The target was the mini-circle protein from Actinomycetota.

Target sequence: MAENDTTTDTTSGTTSDTPWEPPLAGTEEQALLGALDRLRATFRYKADGLDAAGLTTRVGSSALTLGGLLKHLAANEDHKFSVKLSGAPMDPVWADNGWDDSDDWEFESAGDDSPEQLYALYDGAVARARASLAAALGDRGPDAMAHVSDGEGHHANIRRLVLDQIEEYGRHTGQADLLREAVDGRVGEDPPPGWQPVSGAWTWPTR

Starting binder sequence: MPEVLRRLRAAYERKALREPDPERRRRRLAAARLIAELIQEDAEALGMTDRQIRSNYRFSMKFARF

Here is the predicted structure of the unmutated complex.
Amino acid sequence: MAENDTTTDTTSGTTSDTPWEPPLAGTEEQALLGALDRLRATFRYKADGLDAAGLTTRVGSSALTLGGLLKHLAANEDHKFSVKLSGAPMDPVWADNGWDDSDDWEFESAGDDSPEQLYALYDGAVARARASLAAALGDRGPDAMAHVSDGEGHHANIRRLVLDQIEEYGRHTGQADLLREAVDGRVGEDPPPGWQPVSGAWTWPTR
Amino acid sequence: MPEVLRRLRAAYERKALREPDPERRRRRLAAARLIAELIQEDAEALGMTDRQIRSNYRFSMKFARF
């Protein structure tokens, strides 16, 4: 059945086994948001379903852990898509960060959080970031201006913030690949078709 | 400027002044000051609490490029 004509179940869009995959020929906005959401999902796949031992596993002399990456990316998502995008307060979940903490605070402190807390931090941050982006995009799409500026009246636009976050994930998902492999041998870039997270409160974007 | 924000800026300025590299020192000082100005405007517009101001400032400094 090479053509898939029968059934189509090539209605793949309605019951998609790969909800992270953006359309091949979307608008620029769809491509940017889709690339970001695919990175969120594939990163989450690498961090998913682990206990404290798995989330605190290190490779070599690096201080990186999957728990630290969950916390780091959660903070980055909330900051970028609330504070930078709209000038809004960080979510109350971050209220207990310490004064003058180390530059590596999230990695150093993630071991004190339970797995449930780490997944909730990340999944909550992603959900808030999606809502903030949806509210800000409007008719101008990625050209819409963000709140953050250089102090000389030059503002970032949403395109720049999304690209910066895509870059952030590119670096950190590669780190997550190696960390996950060290934990239980999971390899590969994409989740298997039909994958659903078994930890946390992950939600798929609505499109 | 809210007192919490003035104290945060001053603390980060002191930390920046301990940076031995002159270019990084300049960037850190500039970031501490710019972020305080931006958050002052946000705090006034949104009626932010001291906890919100502290969190926004610290994470803005954390994610600033130096």

All structures here were computed, and every verdict on binding is a prediction drawn from a modelled interface rather than a measurement.

The first variant changed binder leucine 8 to tyrosine and leucine 38 to tyrosine. Leu8 had packed on target Trp99, while Leu38 only grazed target Ser149. The variant was predicted to underperform the parent. Tyr38 reached target His147, but Tyr8 found no steady partner, and binder Arg58 and Lys62 each lost some contact. Those losses may have outweighed the gains.

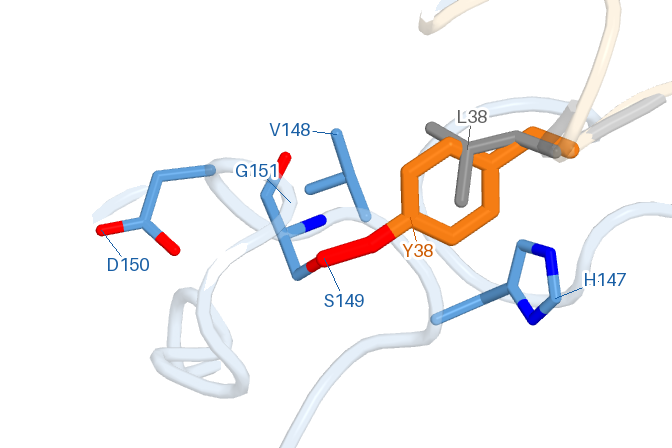
Leucine 38 to tyrosine beside target His147 to Gly151, with the old side chain gray, the new one orange and target residues blue. These views use one predicted model apiece and draw its polar contacts as dashes; the discussion ignores those that don't recur across predictions.

Next came aspartate 42 to glutamine with serine 60 to methionine. Asp42 had lain against target Gly87 and His147, hydrogen bonding to the histidine, and Ser60 had hydrogen bonded to target His79. Predicted binding worsened sharply, and the binder could not be placed with confidence. Methionine has no hydroxyl to offer His79, which was one plausible cause.

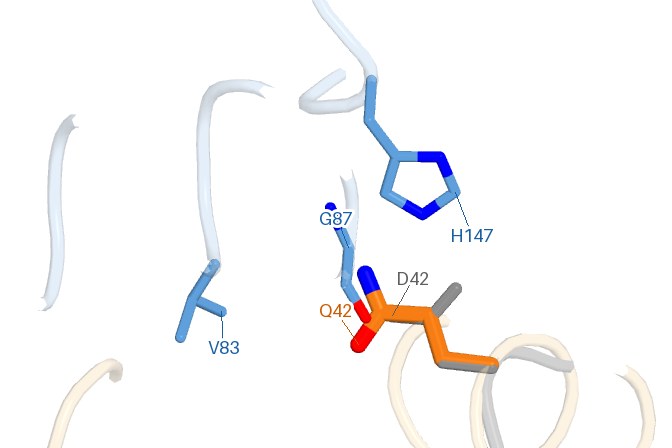
Aspartate 42 to glutamine, laid onto the parent's pose, near target Val83, Gly87 and His147.

Leucine 34 to valine was paired with serine 60 to proline, replacing the residues that touched target Asp150 and His79, respectively. With these mutations, the model anticipated much looser binding and gave no reliable complex. Proline lacks both the hydroxyl and a backbone NH, so it may have distorted the binder's third helix as well.

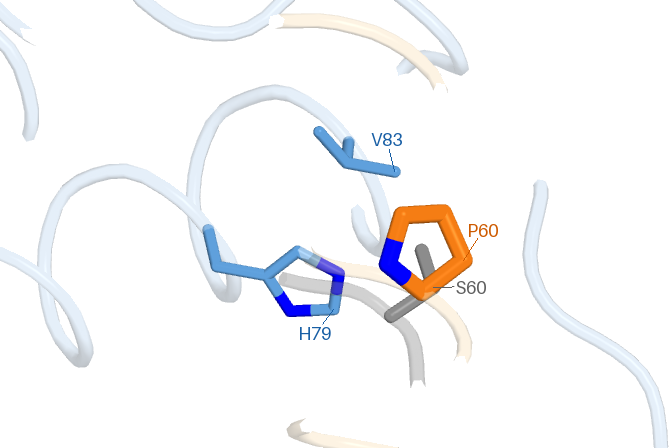
Serine 60 to proline, with target His79 and Val83.

Another variant combined serine 55 to glycine with phenylalanine 59 to arginine. Ser55 had only brushed target Met90 and Trp94, whereas Phe59 sat among target Ala75, His79, Met90, Trp94 and Trp105. It ranked far below the parent in predicted binding, with no dependable pose. Burying a charge in that largely hydrophobic pocket was probably costly, and glycine tends to weaken a helix.

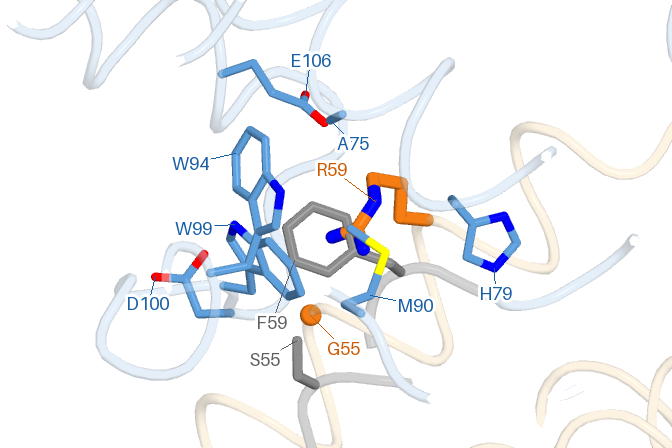
Phenylalanine 59 to arginine and serine 55 to glycine, with target residues including Ala75, His79, Met90 and Trp94.

Leucine 8 to tryptophan and leucine 38 to serine revisited the contact with target Trp99 and the glancing one with target Ser149. The computed verdict was much worse, and the binder's placement was uncertain. The modest original contacts did not explain so large a drop; disturbed packing between the binder's own helices was one possibility.

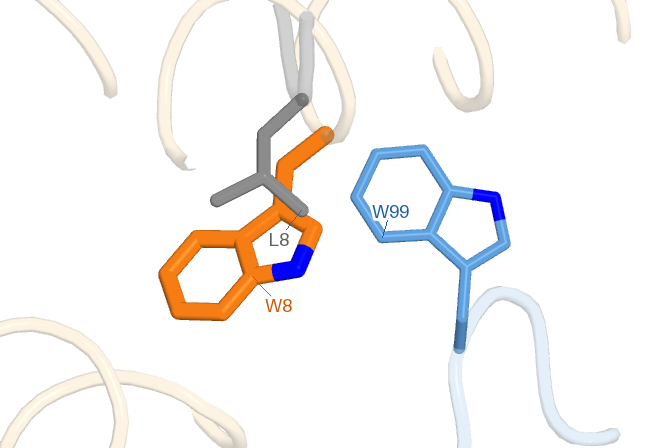
Leucine 8 to tryptophan, superimposed on the parent's pose, beside target Trp99.

Asparagine 56 to isoleucine was tried with phenylalanine 59 to histidine, again in the pocket by target Trp94. Asn56 had packed on target Val83 and Pro89 and hydrogen bonded to the backbone of target Met90. Far weaker binding was expected, and no convincing complex emerged. Isoleucine cannot make that bond, and histidine was probably too small and polar for the pocket.

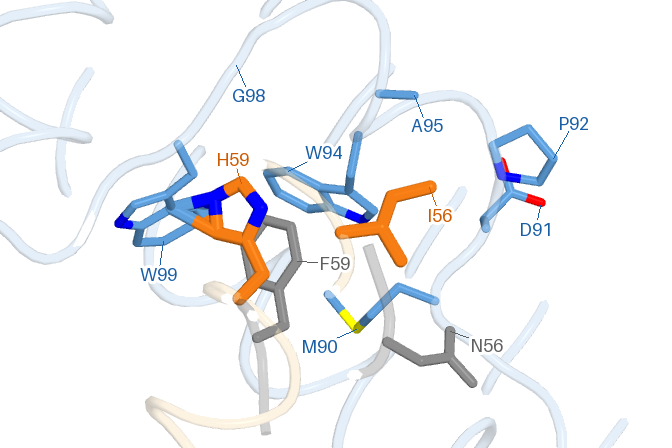
Phenylalanine 59 to histidine and asparagine 56 to isoleucine, with target residues including Met90, Trp94 and Trp99.

Leucine 34 to glycine and phenylalanine 59 to glycine removed the side chains lying against target Asp150 and in the pocket. This variant was predicted to fall far short of the parent and had no trustworthy pose. An emptied pocket and more flexible helices could both have contributed.

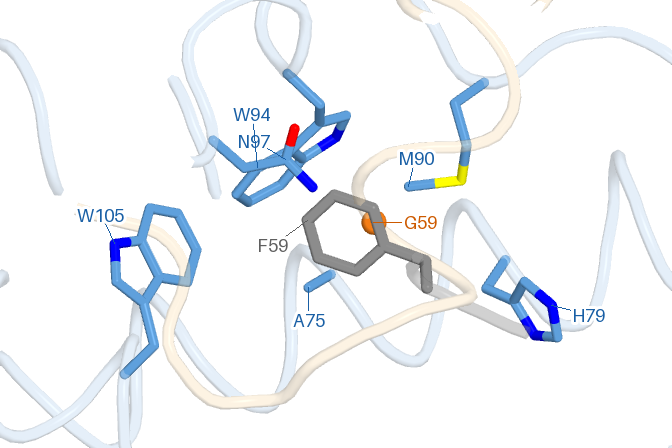
Phenylalanine 59 to glycine, laid onto the parent's pose, among target Ala75, His79, Met90, Trp94 and Trp105.

Then came arginine 58 to asparagine with serine 60 to lysine, the latter facing target His79. Arg58 had packed on target Trp99, formed a salt bridge with target Asp101 and hydrogen bonded to the backbone of target Gly98. Modelled binding deteriorated badly, leaving the pose unresolved. Asparagine lacks arginine's reach and charge, while lysine was perhaps too long for the serine's place.

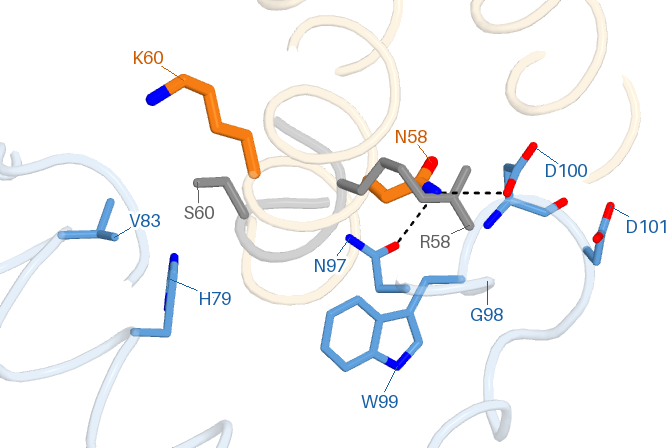
Arginine 58 to asparagine and serine 60 to lysine, with target His79, Val83 and Asn97 to Asp101.

Leucine 34 to lysine, beside target Asp150, was combined with arginine 58 to valine, beside target Trp99 and Asp101. The prediction was for much looser binding, without a credible docked structure. Any attraction between lysine and Asp150 apparently could not compensate for a short, nonpolar residue replacing the arginine.

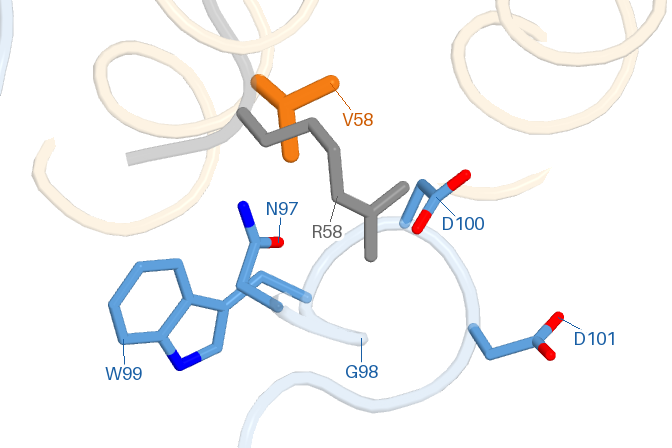
Arginine 58 to valine, next to target Asn97 to Asp101.

The next variant made asparagine 56 to phenylalanine, by target Val83, Pro89 and Met90, and lysine 62 to arginine. Lys62 had packed and formed a salt bridge with target Glu106 and hydrogen bonded to the backbone of target Asp103. It greatly underperformed the parent in the prediction and could not be positioned reliably. Arginine preserved the charge, so suspicion fell more on the bulky ring replacing a backbone-binding amide.

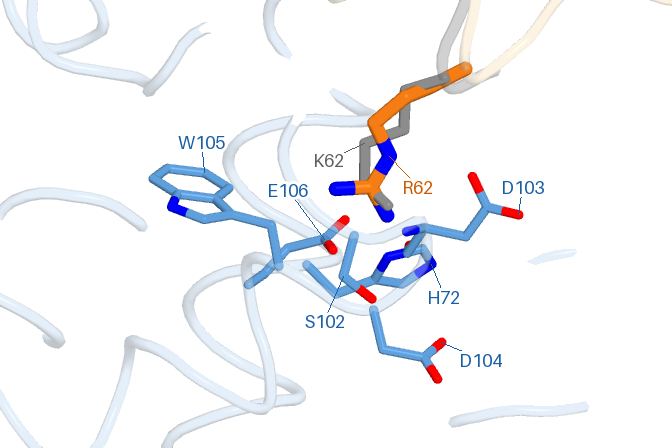
Lysine 62 to arginine, superimposed on the parent's pose, near target His72 and Ser102 to Glu106.

Tyrosine 12 to phenylalanine accompanied asparagine 56 to glutamine. Tyr12 had no steady target contact, while Asn56 held the target backbone at Met90. Predicted binding worsened greatly. Phe12 packed on target Trp99, which binder Leu8 no longer did, and Gln56 kept target Val83 but lost Pro89 and the Met90 hydrogen bond. Length, as well as polarity, seemed to matter at position 56.

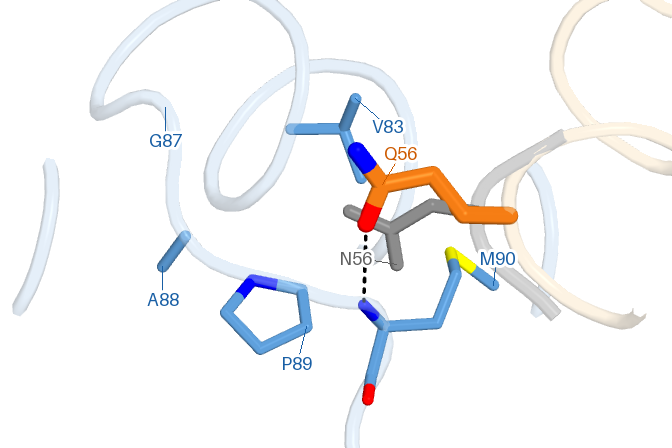
Asparagine 56 to glutamine, with target Val83 and Gly87 to Met90.

Asparagine 56 to isoleucine returned, now with phenylalanine 63 to threonine. Besides the asparagine's bond to target Met90, this involved a ring that had packed on target His72, Ala75, Asn76 and His79. Much weaker binding was expected, and the model settled on no clear arrangement. Threonine was probably too small to cover that helical face, though the isoleucine alone might have explained the result.

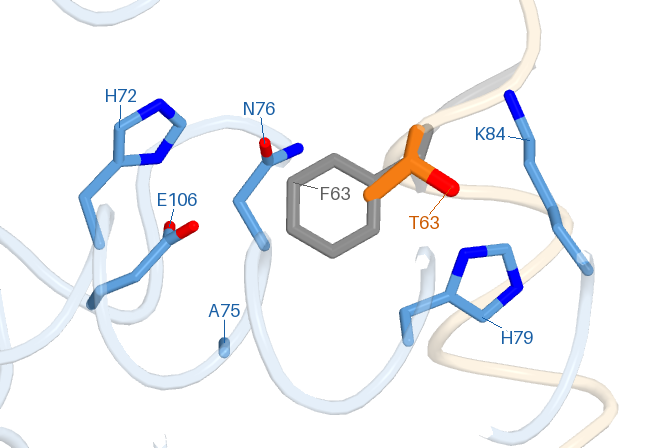
Phenylalanine 63 to threonine, laid onto the parent's pose, with target residues including His72, Ala75, Asn76 and His79.

Aspartate 42 to histidine, by target Gly87 and His147, was paired with serine 55 to isoleucine, at the edge of target Met90 and Trp94. The variant ranked far behind the parent computationally, again without a secure pose. Both replacements were larger, so crowding was a reasonable guess.

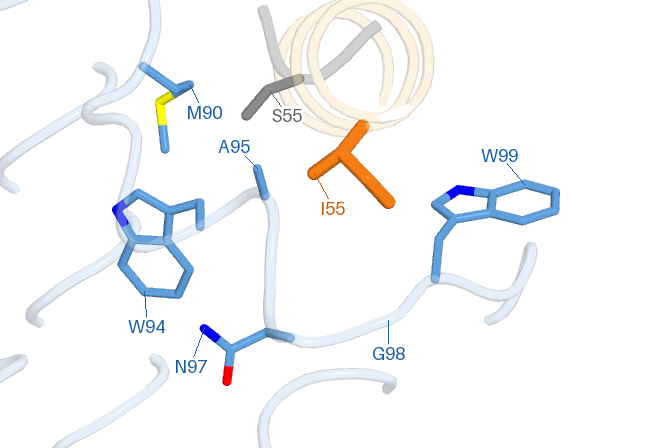
Serine 55 to isoleucine, with target residues including Met90, Trp94 and Trp99.

Leucine 46 to histidine came with phenylalanine 66 to valine. Leu46 had only skimmed target Gly87, Ala88 and Pro89, and the terminal Phe66 had no steady partner. Predicted binding improved, and this variant became the parent. His46 packed against that same loop, while Val66 remained free of the target. A flat, polar ring plausibly suited the exposed backbone there, although the mutations were not separated. Binder Leu8 lost target Trp99, suggesting that this contact was dispensable.

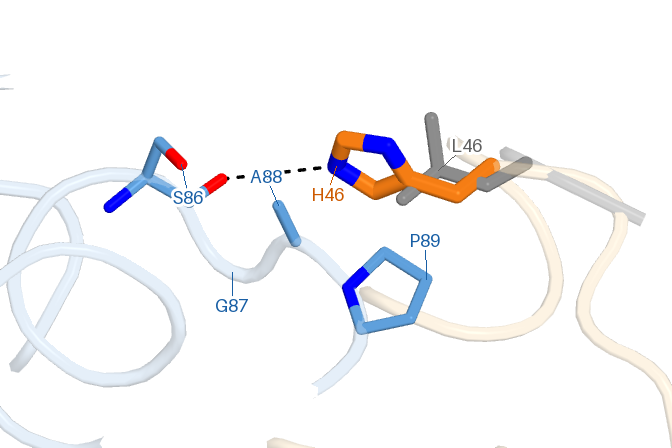
Leucine 46 to histidine, against target Ser86 to Pro89.

On that parent, leucine 34 to threonine and aspartate 42 to glycine altered the packing on target Asp150 and the hydrogen bond to target His147. Tighter binding was predicted, and both mutations were carried forward. Thr34 packed on target Gly151, Gly42 made only faint contact, and the backbone of binder Leu38 now hydrogen bonded to His147. Removing the side chain at 42 may have let the second helix settle closer, consistent with the poor showing of glutamine and histidine there.

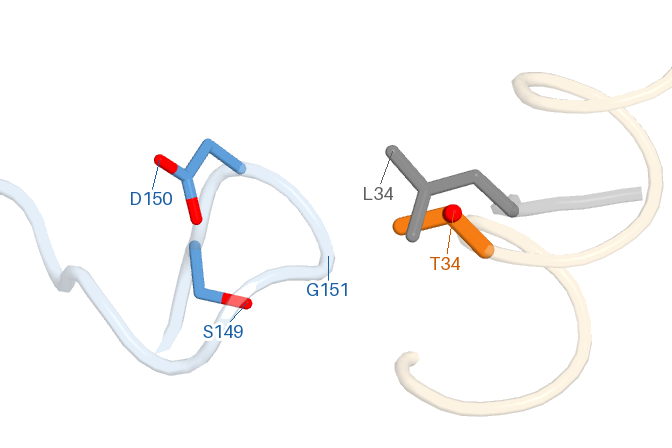
Leucine 34 to threonine, beside target Ser149, Asp150 and Gly151.

Tyrosine 12 to tryptophan was then combined with lysine 62 to isoleucine. In this parent Tyr12 hydrogen bonded to target Asp101, and Lys62 packed on target Trp99 and paired with target Glu106. The variant roughly matched the parent in predicted binding and was not kept. Trp12 had no steady contact, and Ile62 retained only Trp99. The contacts did not explain the tie, but the salt bridge appeared not to be essential.

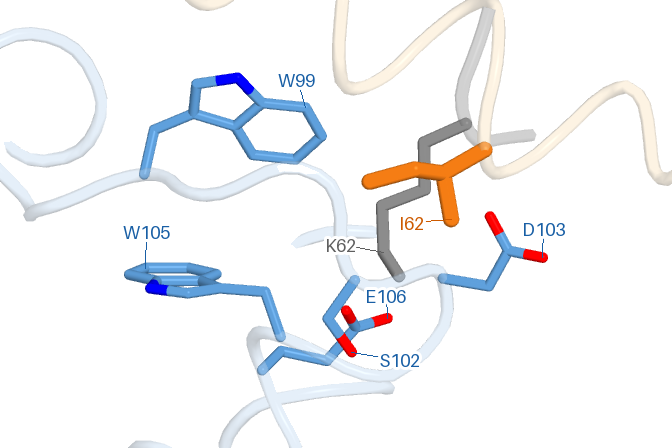
Lysine 62 to isoleucine, with target Trp99, Ser102, Asp103, Trp105 and Glu106.

Leucine 38 to glutamate was tried with phenylalanine 59 to tryptophan. Leu38 by now packed on target His147 and Val148, and Phe59 still occupied the pocket by target Met90, Trp94 and Trp105. Computed binding improved, making this the new parent. Glu38 hydrogen bonded to both the side chain and backbone of target Ser149, and binder Ala31 and Ile35 closed onto target Gly151. Trp59 gave up target His79 but reached Glu106 and hydrogen bonded to the Trp94 backbone. The indole probably suited the pocket by adding a donor while staying large and hydrophobic, though either mutation could have driven the gain.

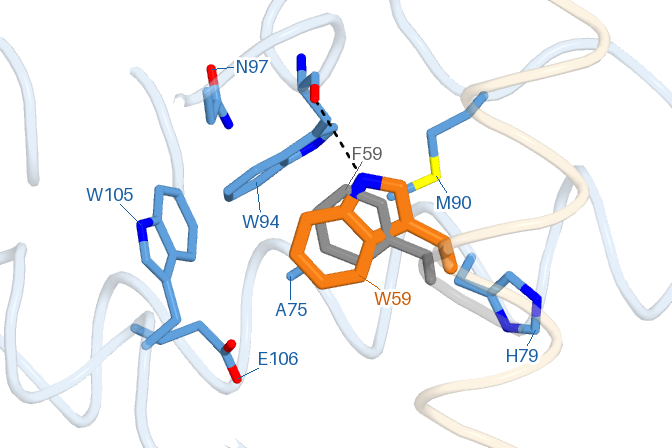
Phenylalanine 59 to tryptophan, among target residues including Ala75, Met90, Trp94, Trp105 and Glu106.

Arginine 54 to alanine and serine 60 to asparagine replaced a salt bridge partner of target Asp96 and the hydroxyl bonded to target His79. Looser binding was predicted, so the parent stood. Ala54 touched nothing steadily; Asn60 kept the His79 bond and added packing on target Val148, but binder Trp59 lost its contacts with the target Trp94 backbone and Glu106. The missing salt bridge or a nudged tryptophan could have been responsible.

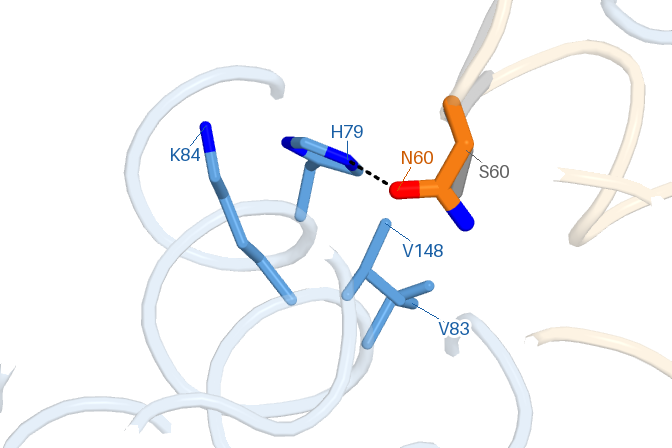
Serine 60 to asparagine, with target His79, Val83, Lys84 and Val148.

The best design therefore carried Thr34, Glu38, Gly42, His46, Trp59 and Val66. It had a confidently modelled interface and was predicted to bind far better than the starting binder.

Final binder sequence: MPEVLRRLRAAYERKALREPDPERRRRRLAAARTIAEEIQEGAEAHGMTDRQIRSNYRWSMKFARV

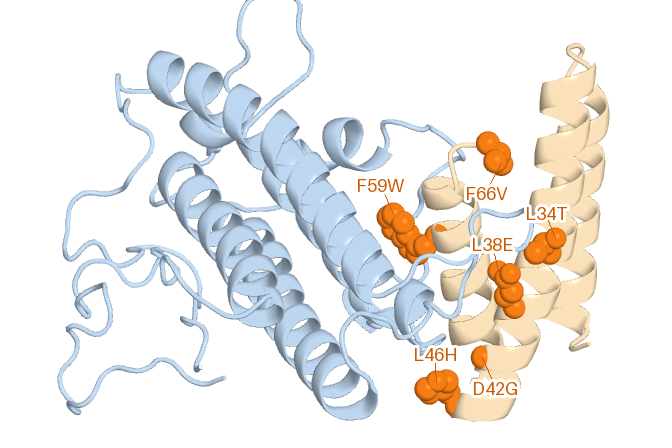
The final complex, with the target pale blue, the binder pale orange and side chains that differ from the start as orange spheres.

For this target, the predictions favored a third helix anchored by a large aromatic at binder position 59, preferably tryptophan, with Phe63 against target Ala75, Asn76 and His79. Alongside these, they favored short polar residues: Asn56 for the target backbone at Met90 and Ser60 for target His79. Binder Arg51, Arg54, Arg58 and Lys62 faced the acidic stretch from target Asp96 to Glu106, although the lysine seemed replaceable. On the second helix, the preferred set was Thr34 and Glu38 for the target loop from His147 to Gly151, glycine at 42, and His46 against target Ala88 and Pro89. Since mutations always came in pairs, each preference remained an inference, but the predictions argued against small or charged residues at 59, larger ones at 42, 56 or 60, proline within the third helix, and giving up Arg58.